# A nanobody interface with a BsuPI domain protein

The target was an intracellular proteinase inhibitor BsuPI domain-containing protein from Micrococcaceae, possibly represented by a single domain.

Target sequence: MLSSTDKKNYASGEKPVLTLTVTNAGTVPCVLNVGTSQQEFTVTSGNDRVFSTTDCLAKPSDVNLEIAAGKSETAKFTWDRVRSTPGCSPVNAKPSPGTYVFTAKLGDVESNRSVFDLD

Starting nanobody (VHH): EVQLVESGGGLVQAGESLRLSCAASGSISNLDYIGWYRQPPGKQREGVAAIVGGIVELYAESVKGRFAISKANAKNTVYLQMNSLRPEDTAVYYCKVIDDGTTYWGQGTQVTVSS

Backbone model:
């Protein structure tokens, strides 16, 4: 799985687009659960867990998608530059300028780390 | 039962744009997936773009960068903005919905791109 961001540096107020690309490198079609029960987009800064798409997830779901041999599917999530906490508790603090890391998970598989800067 | 209303297909020239819409209504409990498949002439139906869990956009490799899916202000509606259309985008476009594990398909709308 390959993670990326649309830019390496984001101006004040500019929202990062977080991308996960999944490729079927095999010779037969595969079925992959891409539902919210399996996927997580996470933003961290050092030891600070800043945001996760799972924090405010009320009802996880399963979505099985067939990917043909040699084909890719791309998942995009636009991050609103907000903090979140597990269990969806209210959060007042905003992410400060600095260096952040995007990582995605799909089931038990974790992507590479994608580093970007916020102004 | 979930009901799907599709619109926006038609005939355009290569390089032009179209916007498809799909509205899901009826007994919707948990809209897991709403998006688009297409069936080119003489080929199997293939995925195009979708929104999963209301927040993540999926795109097939062939349309990435040219097509954009979005949600309307009325929640159970999505648009497919198709830019830089090519003759190979000619197909019947189908809305697909998965609600609480059950799959629903629209009747399809024809998109024809002439050179």
């Amino acid at each position: 799985m390959l993670s990326s961001t649309d830019k390496k540096n984001y101006a004040s107020g500019e929202k990062p687009v977080l991308t996960l690309t999944v490729t079927n490198a095999g010779t037969v079609p595969c079925v992959l659960n891409v539902g919210t029960s399996q996927q997580e987009f996470t933003v961290t800064s050092g030891n600070d867990r800043v945001f996760s798409t799972t924090d405010c997830l009320a009802k996880p779901s399963d979505v099985n998608l067939e990917i043909a041999a040699g084909k890719s599917e791309t998942a995009k999530f636009t991050w609103d530059r907000v903090r979140s906490t597990p269990g969806c508790s209210p959060v007042n603090a905003k992410p400060s300028p600095g260096t952040y890391v995007f990582t995605a998970k799909l089931g038990d598989v974790e992507s590479n780390r994608s580093v970007f800067d916020l102004d | 039962e979930v009901q799907l209303v599709e619109s926006g297909g038609g005939l355009v020239q290569a390089g032009e744009s179209l916007r498809l819409s799909c509205a899901a209504s009826g007994s919707i409990s948990n809209l897991d997936y709403i998006g688009w498949y297409r069936q080119p002439p003489g080929k199997q139906r293939e995925g195009v773009a979708a929104i999963v869990g209301g927040i993540v956009e999926l795109y097939a490799e062939s349309v990435k960068g040219r097509f954009a899916i979005s949600k309307a202000n009325a929640k159970n509606t999505v648009y497919l903005q198709m830019n830089s259309l090519r003759p190979e985008d000619t197909a019947v476009y189908y809305c697909k919905v998965i609600d609480d594990g059950t799959t629903y398909w629209g009747q399809g709308t024809q998109v024809t791109v002439s050179s």

Residues are numbered sequentially along each chain, not by an antibody scheme. In the starting design, the binder's CDR2 lay along a target strand, with Glu57 and Tyr59 making backbone hydrogen bonds to the target's Lys76 and Thr74. CDR1 met a target loop bearing Lys59, Ser61 and Val63, and Asp100 of CDR3 formed a salt bridge with that lysine. All structures and changes in binding were computed, and none was checked by experiment.

Every substitution was made in the binder, and each trial was built on and compared with the best design so far, the current lead.

## The CDR2 strand and its flanks

Trial 1 made E57N and L58N in CDR2, and predicted affinity fell sharply. Glu57 had paired with the target's backbone, while Leu58 had rested on the target's Ala75. Asparagine at both positions removed a charge and a nonpolar contact, but the variant could not be placed reliably, leaving the cause uncertain.

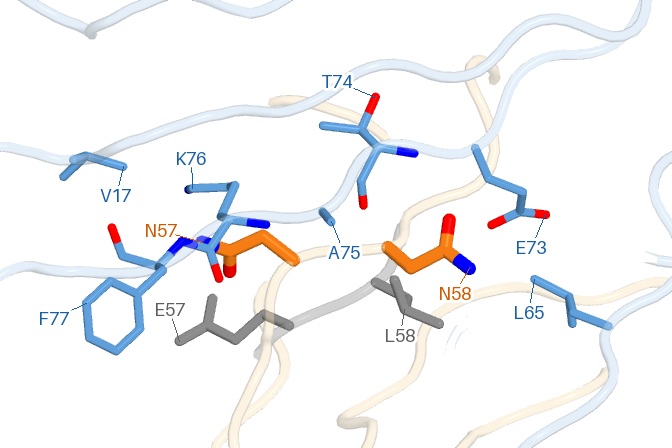
E57N and L58N on the earlier pose near the target's Ala75 and Lys76, with old side chains gray, new ones orange and target residues blue. Throughout, dashed lines are the polar contacts of just the one model drawn; the text counts only contacts that most of the models share.

In trial 2, D32S in CDR1 and Y59T in CDR2 were predicted to impair binding severely. Asp32 had touched the target's Ser61, and Tyr59 had lain against the target's Lys76. Threonine can make the same backbone bond as tyrosine but covers less surface, which may have mattered. No dependable model of the complex emerged.

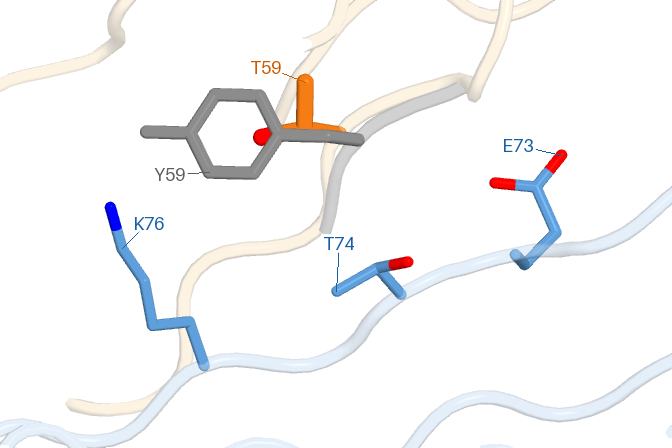
Y59T beside the target's Glu73, Thr74 and Lys76.

Trial 3 combined D32V, L58W and Y59R, leaving predicted affinity essentially unchanged. Val32 added contacts with the target's Thr36 and Val63. Trp58 spread across a largely hydrophobic patch including the target's Val22, Val34, Leu65 and Leu106, and hydrogen-bonded to its Gln39. Arg59 kept the backbone bond but brought a positive charge close to the target's Lys76, which also gained a salt bridge with the binder's Glu57. Repulsion may have offset the added packing, and the starting design remained the current lead.

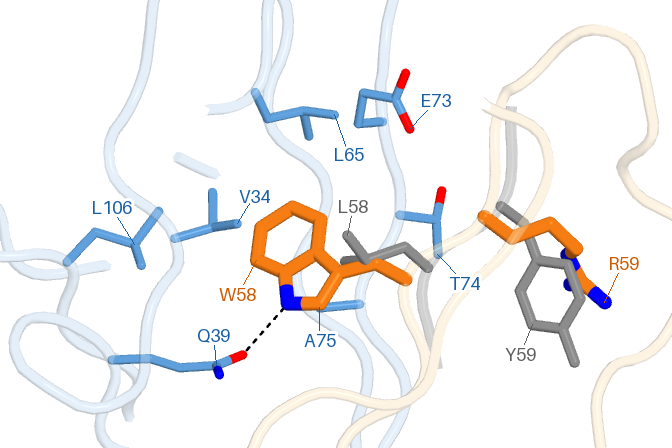
L58W and Y59R with the target's Val34, Gln39, Leu65 and Thr74.

With I55L in CDR2 and D100Y in CDR3, trial 4 brought a large fall in predicted affinity. Ile55 had nestled against the target's Thr53 and Phe77. Leucine changed the branching there, while tyrosine could not preserve the salt bridge to the target's Lys59. The binding mode was left unresolved.

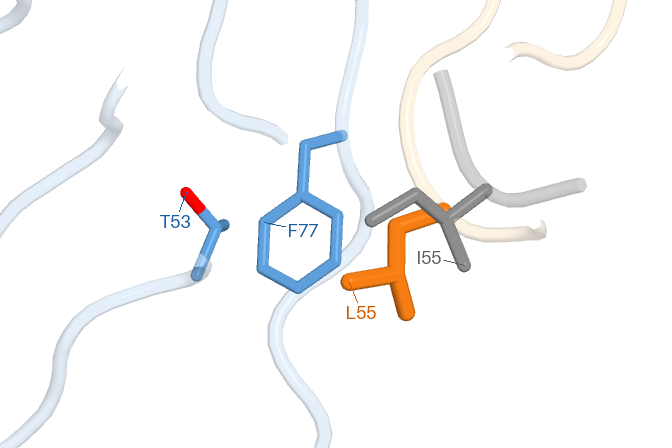
I55L next to the target's Thr53 and Phe77.

Trial 5 introduced V52I, E57K and L58F, which together were predicted to weaken binding greatly. Val52 and Leu58, previously against the target's Gly35 and Ala75, both grew bulkier, and Lys57 put a positive charge where the binder had met the target's Lys76. Crowding or repulsion is plausible, though no trustworthy pose was available to show either.

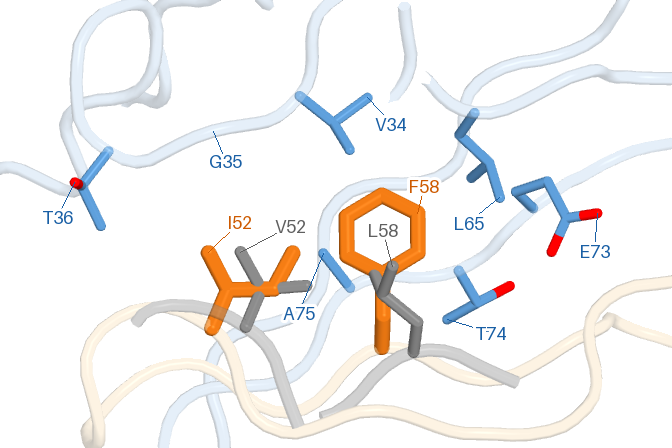
V52I and L58F near the target's Gly35, Leu65 and Ala75.

## CDR2 around the target's Gln39 and Ala75

Trial 6 made I55T, V56F and L58H, and predicted affinity rose. The binder shifted, and the backbone bond to the target's Lys76 passed from Glu57 to Thr55. Thr55 left the target's Thr53 and Phe77 and hydrogen-bonded to its Gln39. Whereas Val56 had met only the target's Gln39 and Ala75, Phe56 covered its Val22, Val34, Leu65, Glu73, Thr74 and Ala75. His58 moved off Ala75 onto the target's Leu65 and hydrogen-bonded to its Glu73. In CDR1, Asp32 gained a hydrogen bond to the target's Ser61.

An aromatic ring on the hydrophobic patch, flanked by polar residues with partners, probably suited this surface, although no single substitution could be credited. All three were carried forward in the current lead.

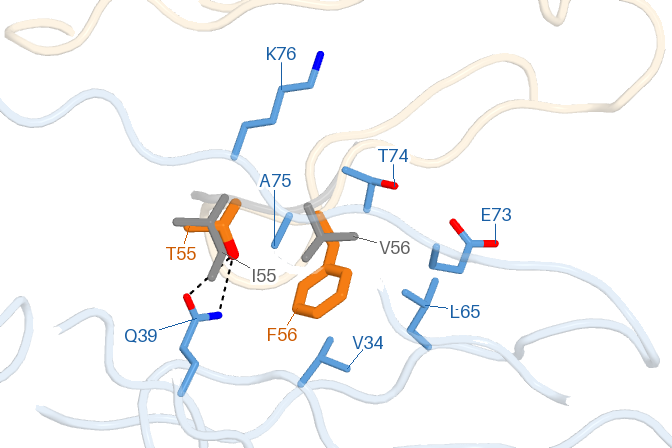
I55T and V56F with the target's Val34, Gln39, Leu65 and Ala75, the old binder laid onto the new pose.

In trial 7, D32V, V52M and T55Y lowered predicted affinity steeply, and the variant found no reliable placement. Valine could not keep the side-chain hydrogen bond from Asp32 to the target's Ser61. Methionine lengthened a residue already against the target's Val63 and Leu65, and tyrosine may have been too large for the place Thr55 held beside the target's Gln39.

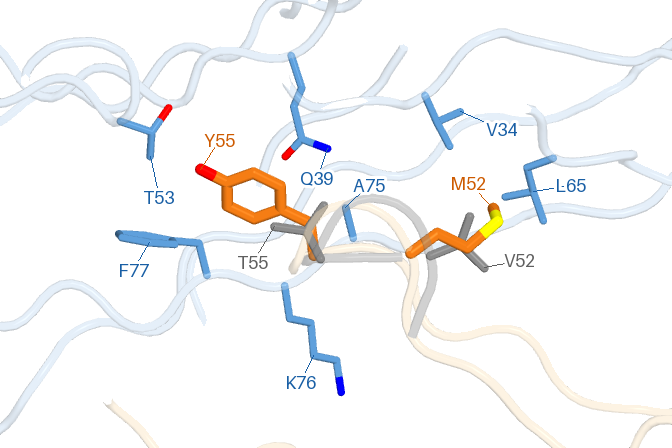
V52M and T55Y on the earlier pose near the target's Gln39, Leu65 and Lys76.

Trial 8, comprising D32E, F56S and D100N, was predicted to impair binding heavily. Glutamate extended the acid beside the target's Ser61, serine removed the ring from the hydrophobic patch, and asparagine removed the charge paired with the target's Lys59. The latter two were the likelier causes, but the complex was too uncertain to interpret.

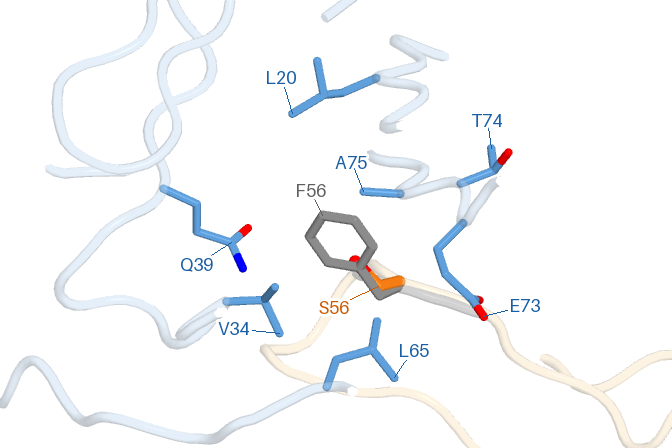
F56S on the earlier pose among the target's Val34, Leu65 and Ala75.

## The target's loops and the adjoining patch

Trial 9 paired D32E with G54Q and was predicted to improve binding. Glu32 lay against the target's Ser61 and Val63 without the hydrogen bond that aspartate had made. In CDR2, Gly54 had lacked any stable contact, whereas Gln54 reached the target's Thr36. The added surface may explain the gain, though the two effects were not separated. Both substitutions entered the current lead, suggesting that D32E alone had not caused the fall in trial 8.

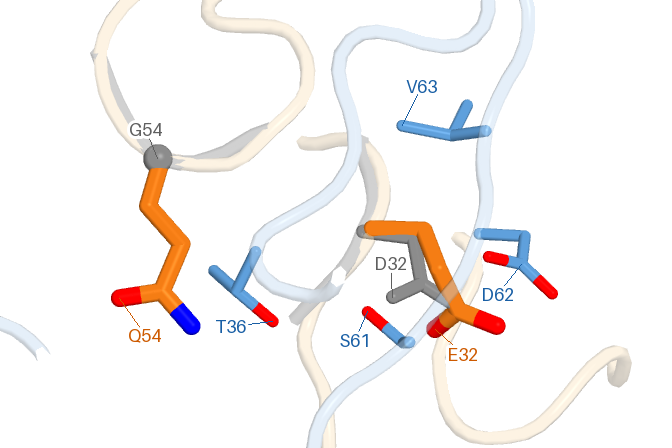
D32E and G54Q beside the target's Thr36, Ser61 and Val63.

Trial 10 made S29T, Q54I and T55V, and predicted affinity dropped far below that of the current lead. Ser29 of CDR1 had only grazed the target's Lys59, while Gln54 had rested on its Thr36. Valine resembles threonine in shape but lacks the hydroxyl, so losing the hydrogen bond to the target's Gln39 may have contributed. No credible pose was obtained to check this.

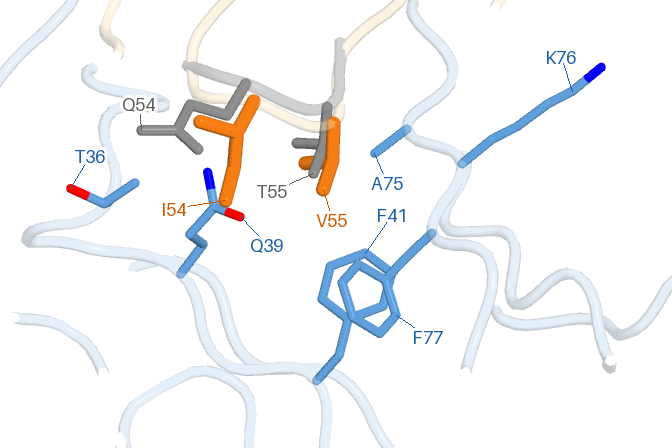
Q54I and T55V near the target's Thr36, Gln39 and Lys76.

G53Y and D100Q followed in trial 11, with a large predicted loss of affinity. The backbone of Gly53 in CDR2 had hydrogen-bonded to the target's Gln39, a close approach that a bulky ring might obstruct. Glutamine also gave up the salt bridge to the target's Lys59. The resulting orientation could not be established.

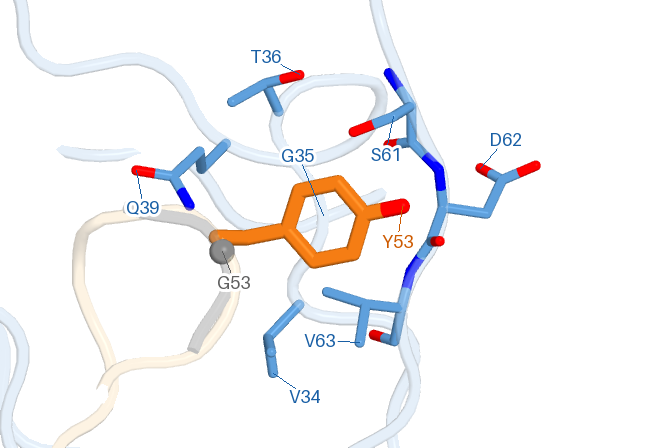
G53Y on the earlier pose near the target's Gly35, Thr36 and Gln39.

In trial 12, F56E and D100G were predicted to impair binding profoundly. Glutamate replaced the ring with a charge amid the target's Val22, Val34 and Leu65, and close to its acidic Glu73. Glycine left nothing to pair with the target's Lys59. Both changes looked chemically costly, although no convincing complex was modelled.

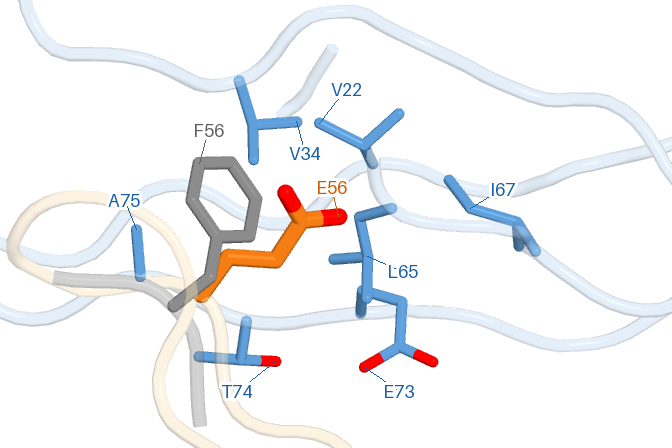
F56E on the earlier pose among the target's Val22, Val34, Leu65 and Glu73.

## Positions 55 to 58 and the CDR1 edge

Trial 13 combined N30D, T55I and H58L, and predicted affinity fell. Asp30 retained the contact Asn30 had made with the target's Lys59 but lost that with its Ser61. Ile55 kept the backbone bond and added packing against the target's Phe41 and Phe77, yet gave up the hydrogen bond to its Gln39. Leu58 stayed on the target's Leu65 but no longer bonded to its Glu73. Extra nonpolar contact apparently did not repay the lost polar interactions.

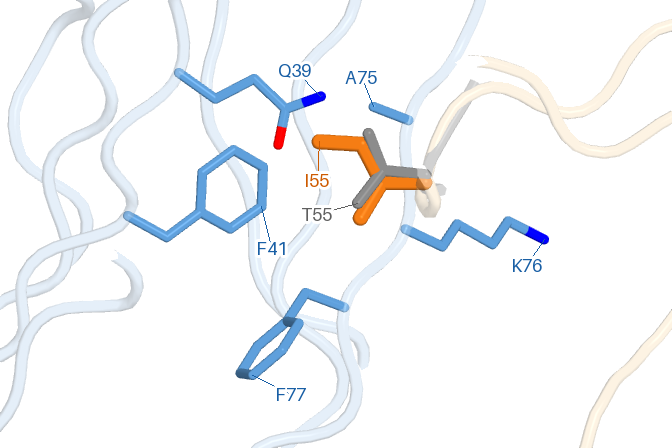
T55I with the target's Gln39, Phe41, Lys76 and Phe77.

For trial 14, the substitutions N30F, E32D and H58N lowered predicted affinity sharply. Phe30 made no lasting contact with the target loop. Asp32 regained its hydrogen bond to the target's Ser61 but lost the contact with its Val63. Asn58 still bonded to the target's Glu73 but no longer covered its Leu65. Hydrogen bonds thus seemed insufficient when the packing around them was lost.

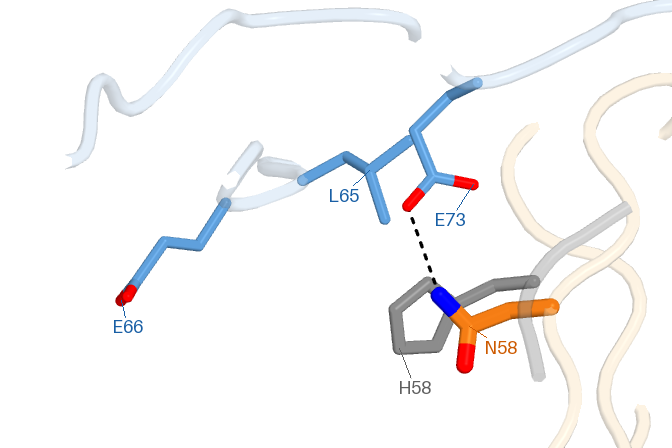
H58N beside the target's Leu65, Glu66 and Glu73.

Trial 15 made F56Y and H58F, which were predicted to impair binding greatly. The binder moved, and the backbone bond to the target's Lys76 returned to Glu57, as in the starting design. Tyr56 lay away from the hydrophobic patch, against the target's Phe41 and Phe77, and hydrogen-bonded to its Thr53. Phe58 took over part of the patch, without a bond to the target's Glu73, and Gly53 lost its bond to the target's Gln39. The substitutions appeared to favor a less effective strand alignment.

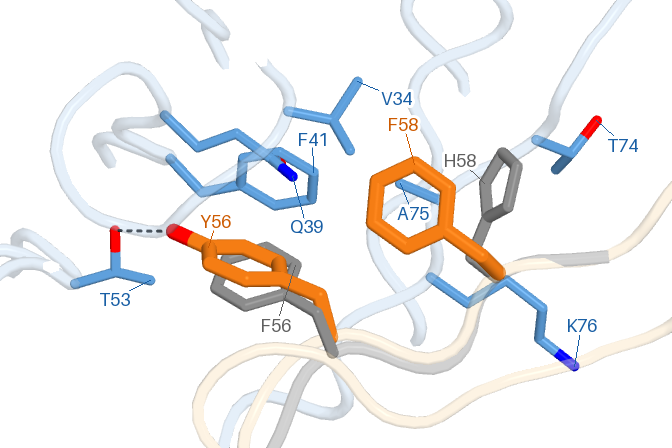
F56Y and H58F with the target's Val34, Gln39, Phe41 and Thr53, the old binder laid onto the new pose.

Trial 16 brought together S29N, F56Y and D100S, and predicted affinity fell steeply, with no well-defined pose. Ser29 had been peripheral, but serine at position 100 removed the salt bridge to the target's Lys59. The hydroxyl of Tyr56 may also have fitted poorly where phenylalanine had sat, consistent with its leaving the patch in trial 15.

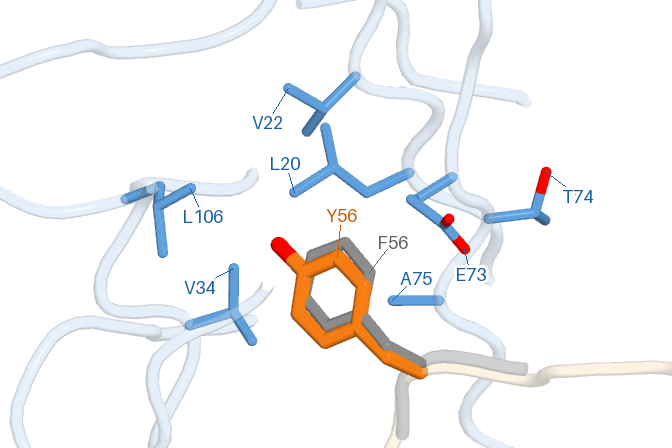
F56Y among the target's Leu20, Val22, Val34 and Leu106.

## The resulting interface

The best design overall came from trial 9 and carried D32E, G54Q, I55T, V56F and L58H. Its predicted affinity was far above that of the starting design, and its modelled interface was moderately confident.

Final nanobody: EVQLVESGGGLVQAGESLRLSCAASGSISNLEYIGWYRQPPGKQREGVAAIVGQTFEHYAESVKGRFAISKANAKNTVYLQMNSLRPEDTAVYYCKVIDDGTTYWGQGTQVTVSS

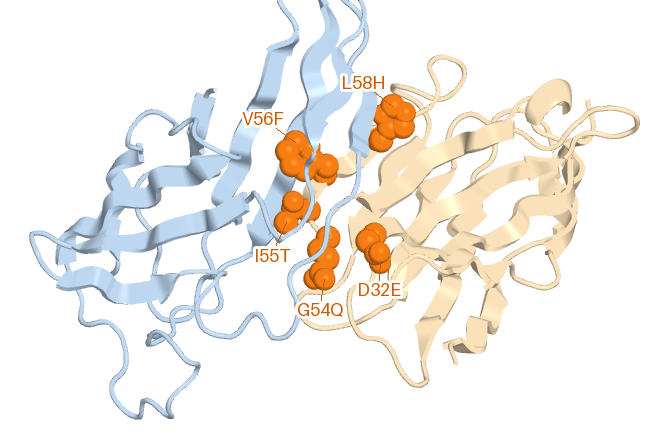
The whole final complex, with the target pale blue, the binder pale orange and side chains that differ from the start as orange spheres.

## What this target wants from a binder

The predictions favored a CDR2 paired with the target's strand, through backbone bonds from Thr55 to the target's Lys76 and from Glu57 to its Thr74. They favored phenylalanine at position 56, covering the target's Val22, Val34 and Leu65. On either side, a small hydroxyl residue at 55 could bond to the target's Gln39, and histidine at 58 could both cover the target's Leu65 and bond to its Glu73. Around this core, the preferred design kept Gly53 close to the target's Gln39, placed Gln54 on its Thr36, and set Asn30, Glu32 and Asp100 along the target loop from Lys59 to Val63.

The predictions argued against small, charged or hydroxyl-bearing replacements for Phe56, nonpolar or bulky replacements for Thr55, bulk at position 53 and added positive charge near the target's Lys76. Every variant lacking Asp100 also had much lower predicted affinity. Because substitutions were always made in groups, these preferences remain inferences about the individual positions.